The target is glutathione-specific gamma-glutamylcyclotransferase from Trypanosoma.

Target sequence: MRAEKVTVSPAGEGAAPLFVFGYGSILWKQQFEYLRALPCCVHGYKRVFYQGSTDHRGVPARPGRVVTLLTCGDPEAWVGGVAFELPVEEEKREKILAQLDDRESGGYEREEVTLYDIKTHERLHLPPGAVCLCYRATEDNPEYLGEAKDEAIAEQILSCEGLSGPNSEYLFKLAEALRKLESADQHVFAVETAALHIMKAQNVPE

Starting nanobody, numbered sequentially along the chain: EVQLVESGGGVVQPGGSLRLSCVASRIDYKLYMMAWYRQTPGNQRDWLATISRKGKTYYADSVKGRFTVSRDNAKNTVYLQMNSLRPEDTALYYCRDLAQGYWGQGTLVTVSS

Here is the predicted structure of the unmutated complex.
């Protein structure tokens, strides 16, 4: 980002609200300032452990698995998470977005998403001009691993560790965060169940 | 149901070169992140190189500069170019599908005079 002249906000108004939708590690590890946390969901997506991690949750010899959102043709598909409202000050927003861009430098891309109430699934009525950003990786991501059976994903997760620690920590923290949200997620909980089953069969303490 | 098939192994003199290939048995099976390993008798398999679907590469220090991993997604094939071969490179070479954990059967490389 180059240093440039400050852009004047329209008509002396403060900036419209800006949210970031968290569905993965942001649910328990924000590491940025926010005004409020809003439990919600997005529609037309599925949360899946199809994204690889060769640094934070794995190594190139054994990449870990972390979640992304994929578009889904089922109009009833949805993903529960939390929208975090960023501070109103443009300077703070720029810092936080730069931090998130760096955190997601493995090729996650920003896009705008529509927020729905996590319980009623009705569209949330946000102030005029409000935007919610979401970072997701697609099949074009260099570290995309793709679909695998839940058991294979769990086995991989249990065997991988990176700079941020064991990949299993990521899985269990995500599952815990989703339980606190009371958010259904068939895939995440199926992977967690498979992981616990493998650990029990290997006589490994939980 | 899916088999990874390595080929291109053989006998070569020290300083020589070989190119190994790895292909999935089903044409509709998409290869994502793929890796090469090797194994000598009585030892665990050693990681050599990894390649992403988009061509990003990673190498073990022991082979950096001598081995090059590449791929041709149209042919659903991954390659390992091995140059400046040494007797200690003698091993059974495997490719691995890092998404599913599948191993190939291996192809033997022997480096001797």
């Amino acid at each position: 980002m180059r240093a440039e002249k400050v852009t004047v906000s329209p008509a002396g108004e403060g900036a419209a609200p800006l949210f970031v939708f968290g569905y993965g590690s942001i649910l328990w590890k924000q590491q940025f300032e926010y005004l409020r946390a809003l439990p919600c969901c997005v529609h037309g997506y599925k949360r899946v452990f199809y994204q690889g991690s060769t640094d934070h949750r794995g190594v190139p010899a054994r990449p870990g698995r972390v979640v992304t959102l994929l578009t889904c043709g089922d109009p009833e598909a949805w993903v529960g998470g939390v929208a975090f409202e960023l501070p109103v000050e443009e300077e703070k927003r720029e810092k936080i977005l730069a931090q998130l861009d760096d955190r997601e430098s493995g090729g996650y891309e920003r896009e705008e998403v529509t927020l729905y109430d996590i319980k009623t699934h009705e569209r949330l009525h946000l102030p005029p001009g409000a935007v919610c950003l979401c970072y997701r990786a697609t099949e074009d991501n260099p570290e995309y691993l793709g679909e695998a059976k839940d058991e294979a994903i769990a086995e991989q997760i249990l065997s991988c560790e990176g700079l941020s620690g064991p990949n299993s920590e990521y899985l269990f923290k995500l599952a815990e965060a989703l339980r606190k949200l009371e958010s259904a997620d068939q895939h995440v909980f199926a992977v967690e169940t498979a992981a616990l089953h493998i650990m029990k069969a290997q006589n490994v303490p939980e | 149901e899916v088999q990874l098939v390595e080929s291109g192994g053989g006998v070569v003199q020290p300083g020589g070169s070989l190119r190994l290939s790895c292909v999935a048995s089903r044409i509709d099976y998409k290869l994502y992140m793929m890796a090469w390993y090797r194994q000598t008798p009585g030892n665990q398999r050693d990681w050599l190189a990894t390649i992403s679907r988009k061509g990003k590469t990673y190498y073990a220090d022991s082979v950096k500069g001598r081995f090059t991993v590449s791929r041709d997604n149209a042919k659903n094939t991954v390659y390992l170019q091995m140059n400046s071969l040494r007797p200690e490179d003698t091993a059974l070479y495997y490719c691995r599908d890092l998404a599913q954990g599948y191993w190939g059967q291996g192809t033997l490389v022997t480096v001797s005079s």

Nothing here has been tested at the bench: every structure and every effect on binding is a model's prediction.

## Variant 1: Gln100Tyr

Q: Is the Gln100Tyr variant predicted to be the better binder?

A: No, it is predicted to be far worse than the starting design. In the binder's CDR3 loop, Gln100 hydrogen bonds to the backbone of target Glu147 and rests against target Ala148. With tyrosine, the model cannot place the binder reliably. A rigid ring may fit poorly where a slender amide reaches the backbone, so Gln100 stays.

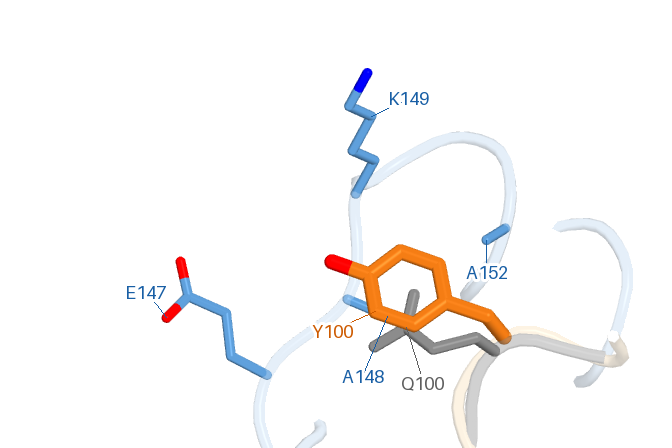
Gln100Tyr near target Glu147 and Ala148, with the old side chain in gray, the new one in orange and target residues in blue. Dashes in these pictures mark polar contacts in a single prediction; only those that persist from model to model count as bonds in the text.

## Variant 2: Ala99Ser

Q: Could you tell me whether Ala99Ser improves affinity for the target?

A: Yes, predicted affinity improves. Ala99, also in CDR3, makes a backbone hydrogen bond to target Arg65 and touches target Leu145. Serine keeps both and adds a hydrogen bond to the Leu145 backbone, plausibly a useful gain for very little extra bulk. This becomes the best design so far.

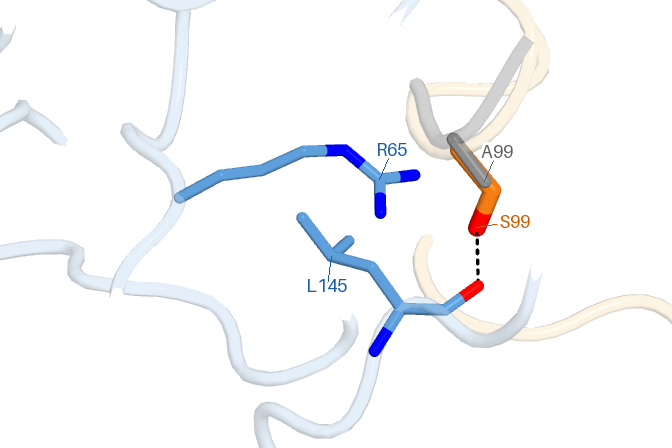
Ala99Ser beside target Arg65 and Leu145.

## Variant 3: Ser99Arg

Q: Does Ser99Arg leave the binder better or worse off than the best design so far?

A: Far worse, by prediction. Serine's bonds to target Arg65 and Leu145 give way to a complex with no dependable arrangement. Arginine is probably too long for this spot, and it would bring positive charge toward Arg65. Ser99 stays.

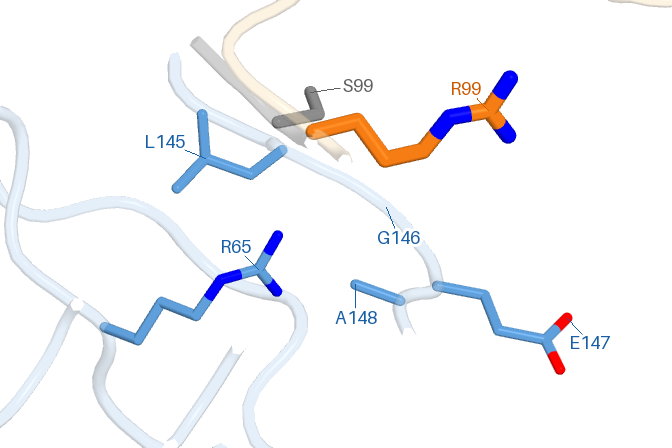
Ser99Arg with target Arg65 and Leu145 through Ala148.

## Variant 4: Leu98Gln

Q: Does Leu98Gln undermine what the best design so far does well?

A: No, it keeps pace in the prediction. Leu98 in CDR3 lies against target Pro63. Glutamine holds that contact and adds hydrogen bonds to the backbone of target Pro60 and Ala61. The new bonds may only repay the cost of pulling a polar group out of water. With no clear gain, Leu98 is kept.

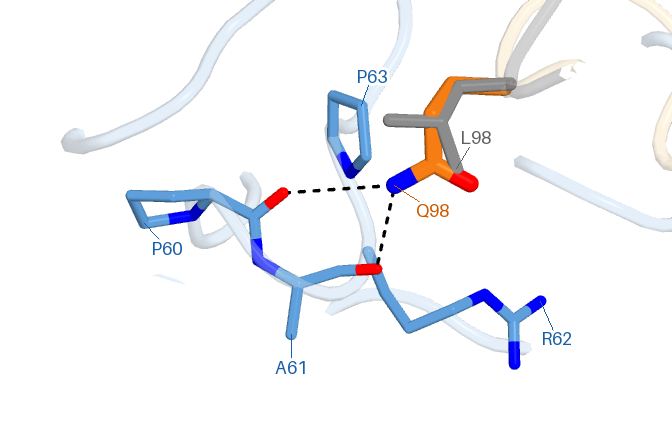
Leu98Gln beside the target loop from Pro60 to Pro63.

## Variant 5: Leu98Tyr

Q: What does Leu98Tyr do to binding strength?

A: Modelled binding strength decreases. Tyrosine still meets target Pro63 and gains a hydrogen bond to the backbone of target Ala61. Elsewhere, though, binder Lys54 loses its salt bridge to target Asp140, and binder Ser99 no longer nestles against target Leu145. The larger ring seems to shift the binder at the expense of other contacts, and it is not carried forward.

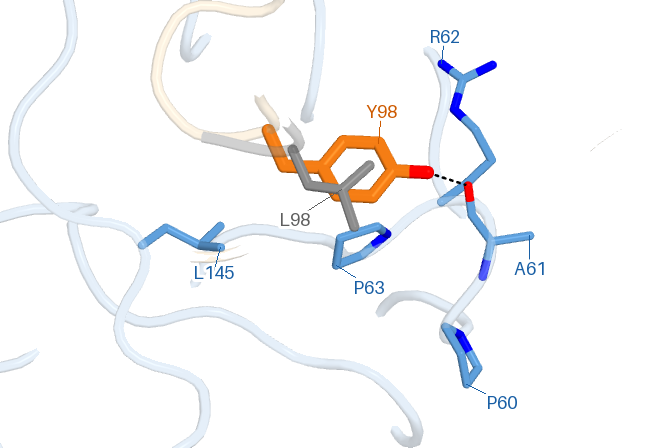
Leu98Tyr with target Pro60 through Pro63 and Leu145.

## Variant 6: Leu98Glu

Q: Is Leu98Glu something I'd regret ordering?

A: Probably, since predicted binding gets worse. Glutamate retains leucine's contact with target Pro63 and forms a salt bridge with target Arg62, so the contacts alone don't explain the drop. Because the similarly shaped glutamine is tolerated, the cost of partly burying a charge is a reasonable suspect. Leu98 remains.

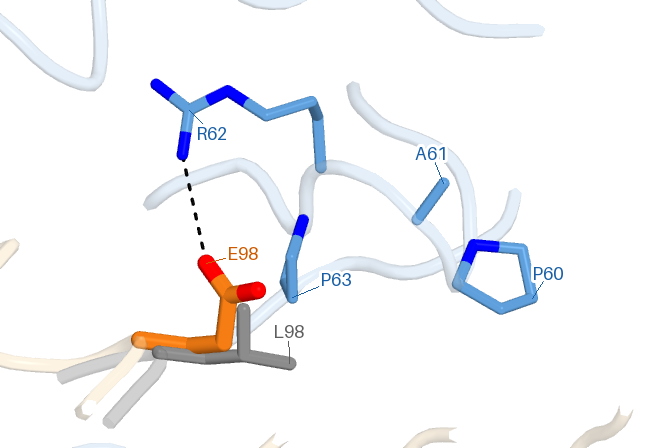
Leu98Glu near target Arg62 and Pro63.

## Variant 7: Ser99Asp

Q: Is Ser99Asp predicted to make a better binder?

A: No, it is predicted to be far worse. Serine sits neatly against target Arg65 and Leu145, whereas aspartate yields no trustworthy complex. Opposite charges might look like a match for Arg65, but a carboxylate is bulkier than a hydroxyl and cannot normally donate a hydrogen bond. The design keeps serine.

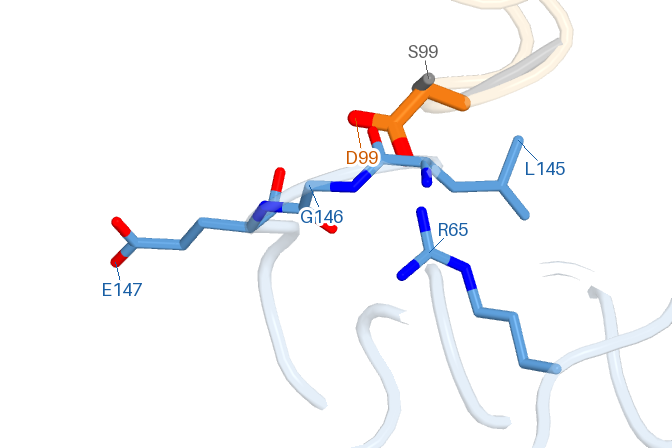
Ser99Asp laid onto the earlier design's pose, with target Arg65 and Leu145 through Glu147.

## Variant 8: Tyr32Asp

Q: Can you tell me whether Tyr32Asp raises affinity?

A: No, computed affinity drops sharply. Tyr32 in CDR1 leans on target Tyr144 and Leu145, and with aspartate the binder finds no convincing placement. Those largely hydrophobic neighbors presumably favor a broad ring over a short, charged side chain. Tyr32 stays.

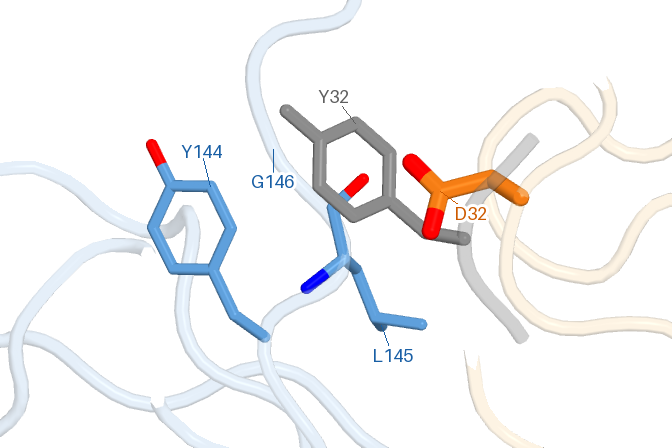
Tyr32Asp beside target Tyr144, Leu145 and Gly146.

## Variant 9: Tyr58Phe

Q: Is binding better or worse with Tyr58Phe?

A: Neither; predicted binding looks about equal. Tyr58 in CDR2 covers target Pro60 and hydrogen bonds to target Glu143. Phenylalanine gives up that bond but keeps Pro60 and picks up target Thr54. This suggests the ring matters more than its hydroxyl. The best design so far keeps its tyrosine.

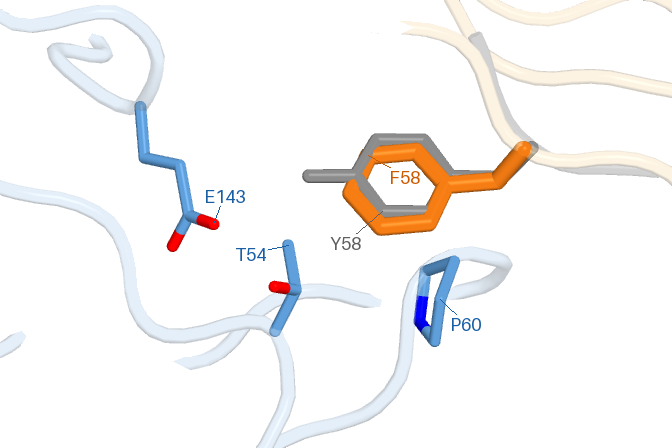
Tyr58Phe among target Thr54, Pro60 and Glu143.

## Variant 10: Gln100Phe

Q: Does Gln100Phe undercut the best design so far?

A: Yes, the model expects weaker binding. Phenylalanine still touches target Ala148, but it has no polar group to replace glutamine's hydrogen bond to the backbone of target Glu147. Together with the tyrosine result, this suggests that the loop's edge suits a flexible, polar partner better than an aromatic one. Gln100 is retained.

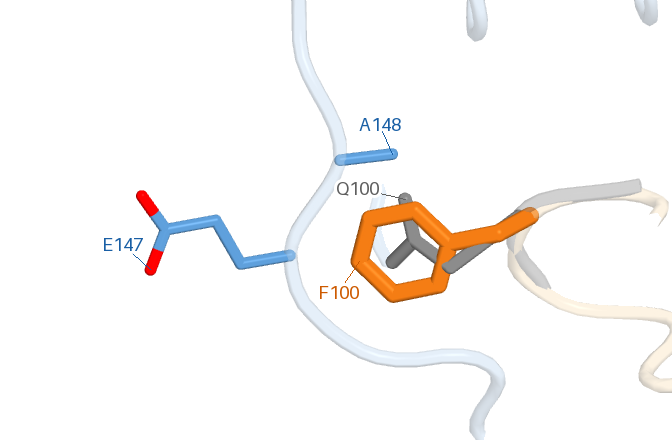
Gln100Phe next to target Glu147 and Ala148.

## Variant 11: Ser99Met

Q: How does Ser99Met affect binding strength?

A: Predicted binding strength falls a long way. In place of serine's close fit with target Arg65 and Leu145, there is no reliable bound structure. Positive, negative and now neutral replacements have all fared badly, which points to size as the shared problem. Ser99 stays.

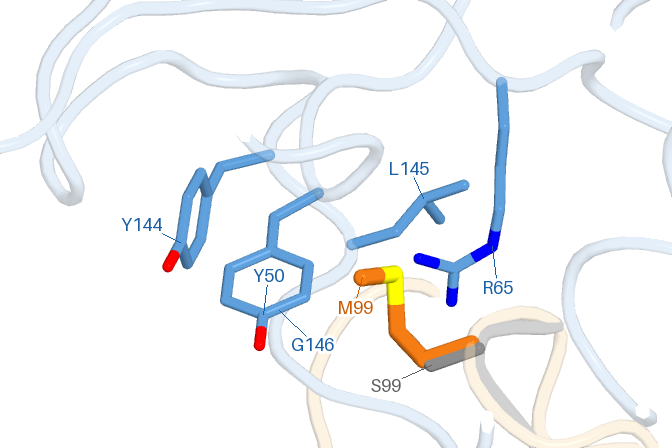
Ser99Met laid onto the earlier design's pose, with target Tyr50, Arg65 and Tyr144 through Gly146.

## Variant 12: Ser52Met

Q: Would I regret ordering Ser52Met?

A: Not really; predicted binding is about unchanged. Ser52 in CDR2 rests on target Pro142. Methionine reaches both Pro142 and target Glu143, but binder Tyr58 loses its hydrogen bond to Glu143. The gain and loss may roughly cancel, and the substitution is not adopted.

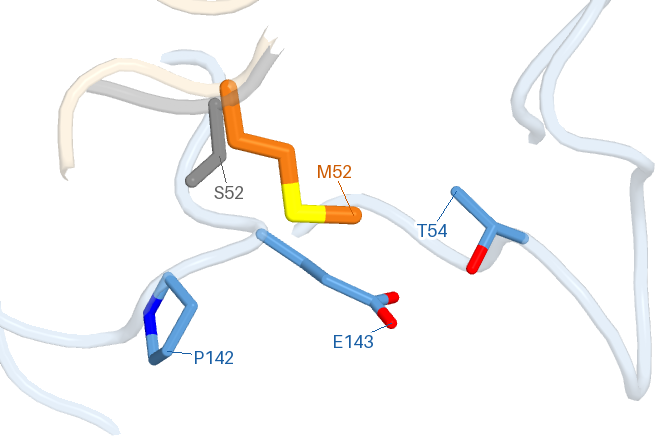
Ser52Met near target Thr54, Pro142 and Glu143.

## Variant 13: Ser52Gly

Q: Is the Ser52Gly variant predicted to bind better?

A: Yes, it is predicted to be better. Glycine only grazes target Pro142, where serine made real contact, but its neighbors move in: binder Lys56 now lies against Pro142, and binder Tyr58 against target Glu143. In CDR3, Ser99 loses its packing with target Leu145, and Gln100 its bond to the backbone of target Glu147.

Removing the side chain may let CDR2 settle closer, though these mixed changes don't fully explain the gain. Gly52 joins Ser99 in the best design so far.

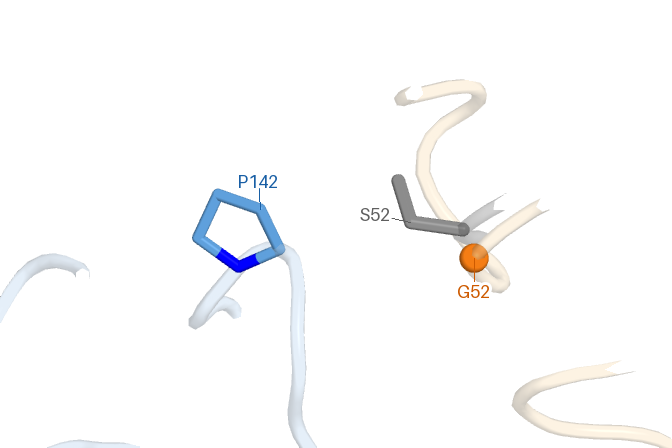
Ser52Gly beside target Pro142.

## Variant 14: Ser99Ala

Q: With Gly52 in place, could you tell me whether Ser99Ala improves affinity?

A: No, predicted affinity drops steeply. Alanine keeps the backbone bond to target Arg65 and touches target Leu145, but cannot make serine's hydrogen bond to the Leu145 backbone. Binder Gln100 regains its bond to target Glu147, while binder Tyr58 loses its packing against target Glu143. Serine again beats alanine, although the contacts don't account for so wide a gap. Ser99 is kept.

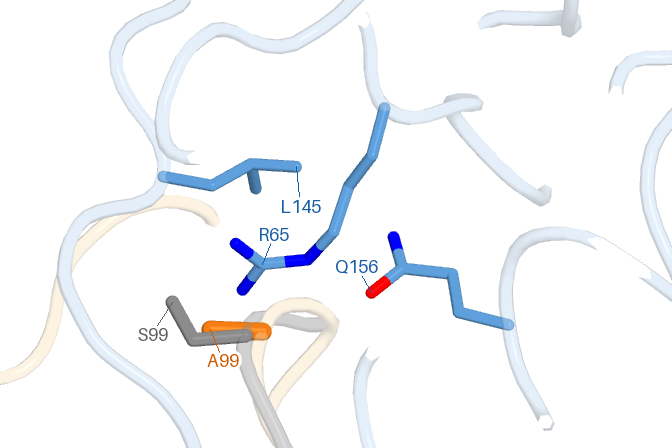
Ser99Ala with target Arg65, Leu145 and Gln156.

## Variant 15: Arg96Tyr

Q: Does Arg96Tyr leave binding better or worse than in the best design so far?

A: Far better, according to the model. Arg96, at the base of CDR3, presses against target Arg62, putting positive charges side by side. Tyrosine is neutral and hardly reaches Arg62. Binder Ser99 also recovers its packing with target Leu145, and binder Gln100 its bond to the backbone of target Glu147. Relief of charge repulsion is the likely cause, and Tyr96 is carried forward with Gly52 and Ser99.

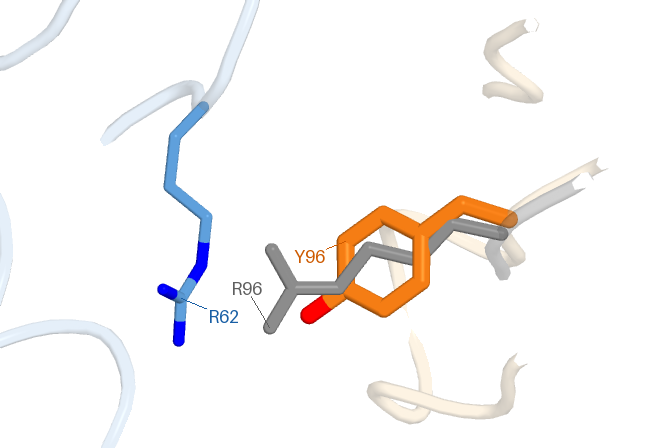
Arg96Tyr opposite target Arg62.

## Variant 16: Tyr96Phe

Q: Does Tyr96Phe undermine the best design so far?

A: No, it is predicted to keep pace. Phenylalanine sits against target Arg62 more fully than tyrosine does, and binder Leu98 now touches Arg62 too. The extra contact brings no clear benefit, which supports the idea that removing the positive charge is what counts. Tyr96 stays.

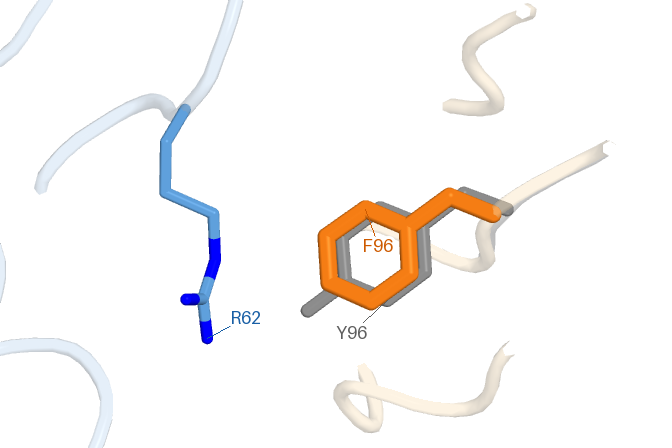
Tyr96Phe opposite target Arg62.

## Variant 17: Leu98Tyr

Q: What is the impact of Leu98Tyr alongside Gly52 and Tyr96?

A: Computed binding strength decreases again. Here Leu98 touches target Pro63 and makes a backbone hydrogen bond to target Gln156. Tyrosine keeps Pro63 and both touches and hydrogen bonds to target Ala61, but loses the Gln156 bond. Binder Lys56, Tyr58 and Ser99 also lose their packing against target Pro142, Thr54 and Leu145, respectively. The ring once more appears to unsettle the wider interface, so Leu98 remains.

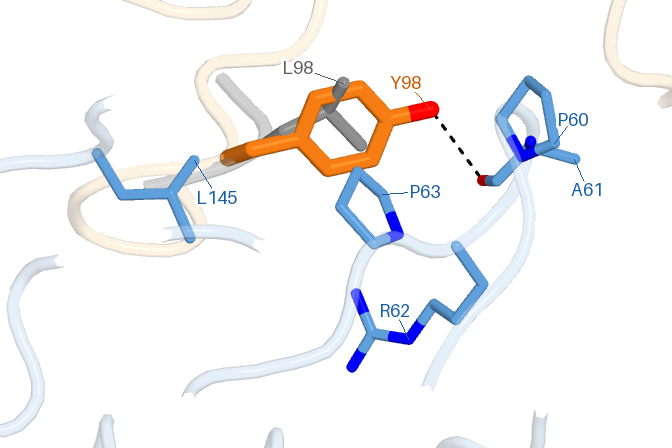
Leu98Tyr with target Pro60 through Pro63 and Leu145.

## Variant 18: Ser99Gly

Q: Is Ser99Gly an order I'd come to regret?

A: Not really; expected binding is about the same. Glycine keeps the backbone bond to target Arg65 but loses both the hydrogen bond and the packing with target Leu145. Serine's hydroxyl therefore seems dispensable, at least alongside Tyr96. The contacts don't explain why glycine is tolerated when alanine fared poorly in earlier designs, though backbone flexibility may help. Ser99 stays.

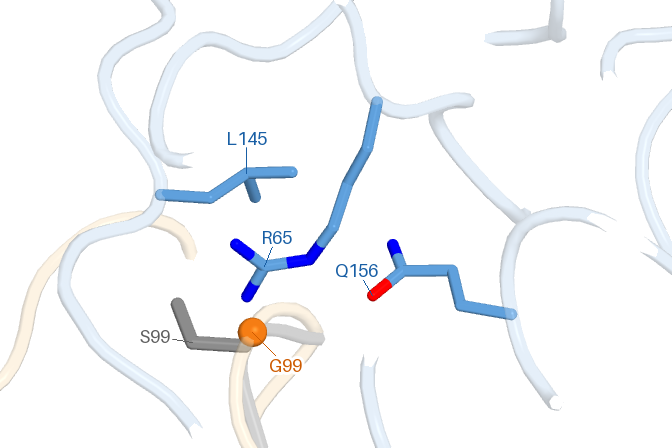
Ser99Gly with target Arg65, Leu145 and Gln156.

## The resulting design

The best design overall carries Ser52Gly, Arg96Tyr and Ala99Ser. It is predicted to bind far better than the starting nanobody, and its interface is modelled with confidence.

Final sequence: EVQLVESGGGVVQPGGSLRLSCVASRIDYKLYMMAWYRQTPGNQRDWLATIGRKGKTYYADSVKGRFTVSRDNAKNTVYLQMNSLRPEDTALYYCYDLSQGYWGQGTLVTVSS

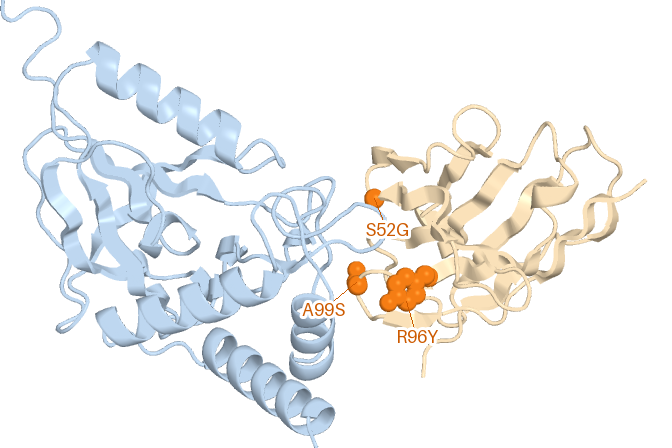
The whole final complex, with the target in pale blue, the binder in pale orange and the side chains that differ from the start as orange spheres.

## What this target wants from a binder

The predictions favor a binder that grips two target loops, Pro60 to Pro63 and Asp140 to Ala148, often through their exposed backbone.

In CDR3, they favor a neutral ring at position 96, either tyrosine or phenylalanine, facing target Arg62. Position 98 suits a medium-sized, uncharged residue, leucine or glutamine, against target Pro63. Position 99 does best with serine or glycine, its backbone bonded to target Arg65. Position 100 prefers glutamine, which can reach the backbone of target Glu147.

In CDR1 and CDR2, they favor keeping Tyr32 against target Tyr144 and Leu145, an aromatic ring at 58 over target Pro60, and glycine at 52. Binder Lys54 and Lys56 pair with target Asp140 and Glu143, while binder Met33, Tyr37, Trp47 and Thr50 complete the modelled interface, though none of these was varied.

The predictions argue against positive charge at 96, tyrosine or glutamate at 98, alanine or anything larger than serine at 99, aromatic rings at 100 and aspartate at 32. They also favor judging the whole interface, since a new hydrogen bond or salt bridge can accompany weaker predicted binding.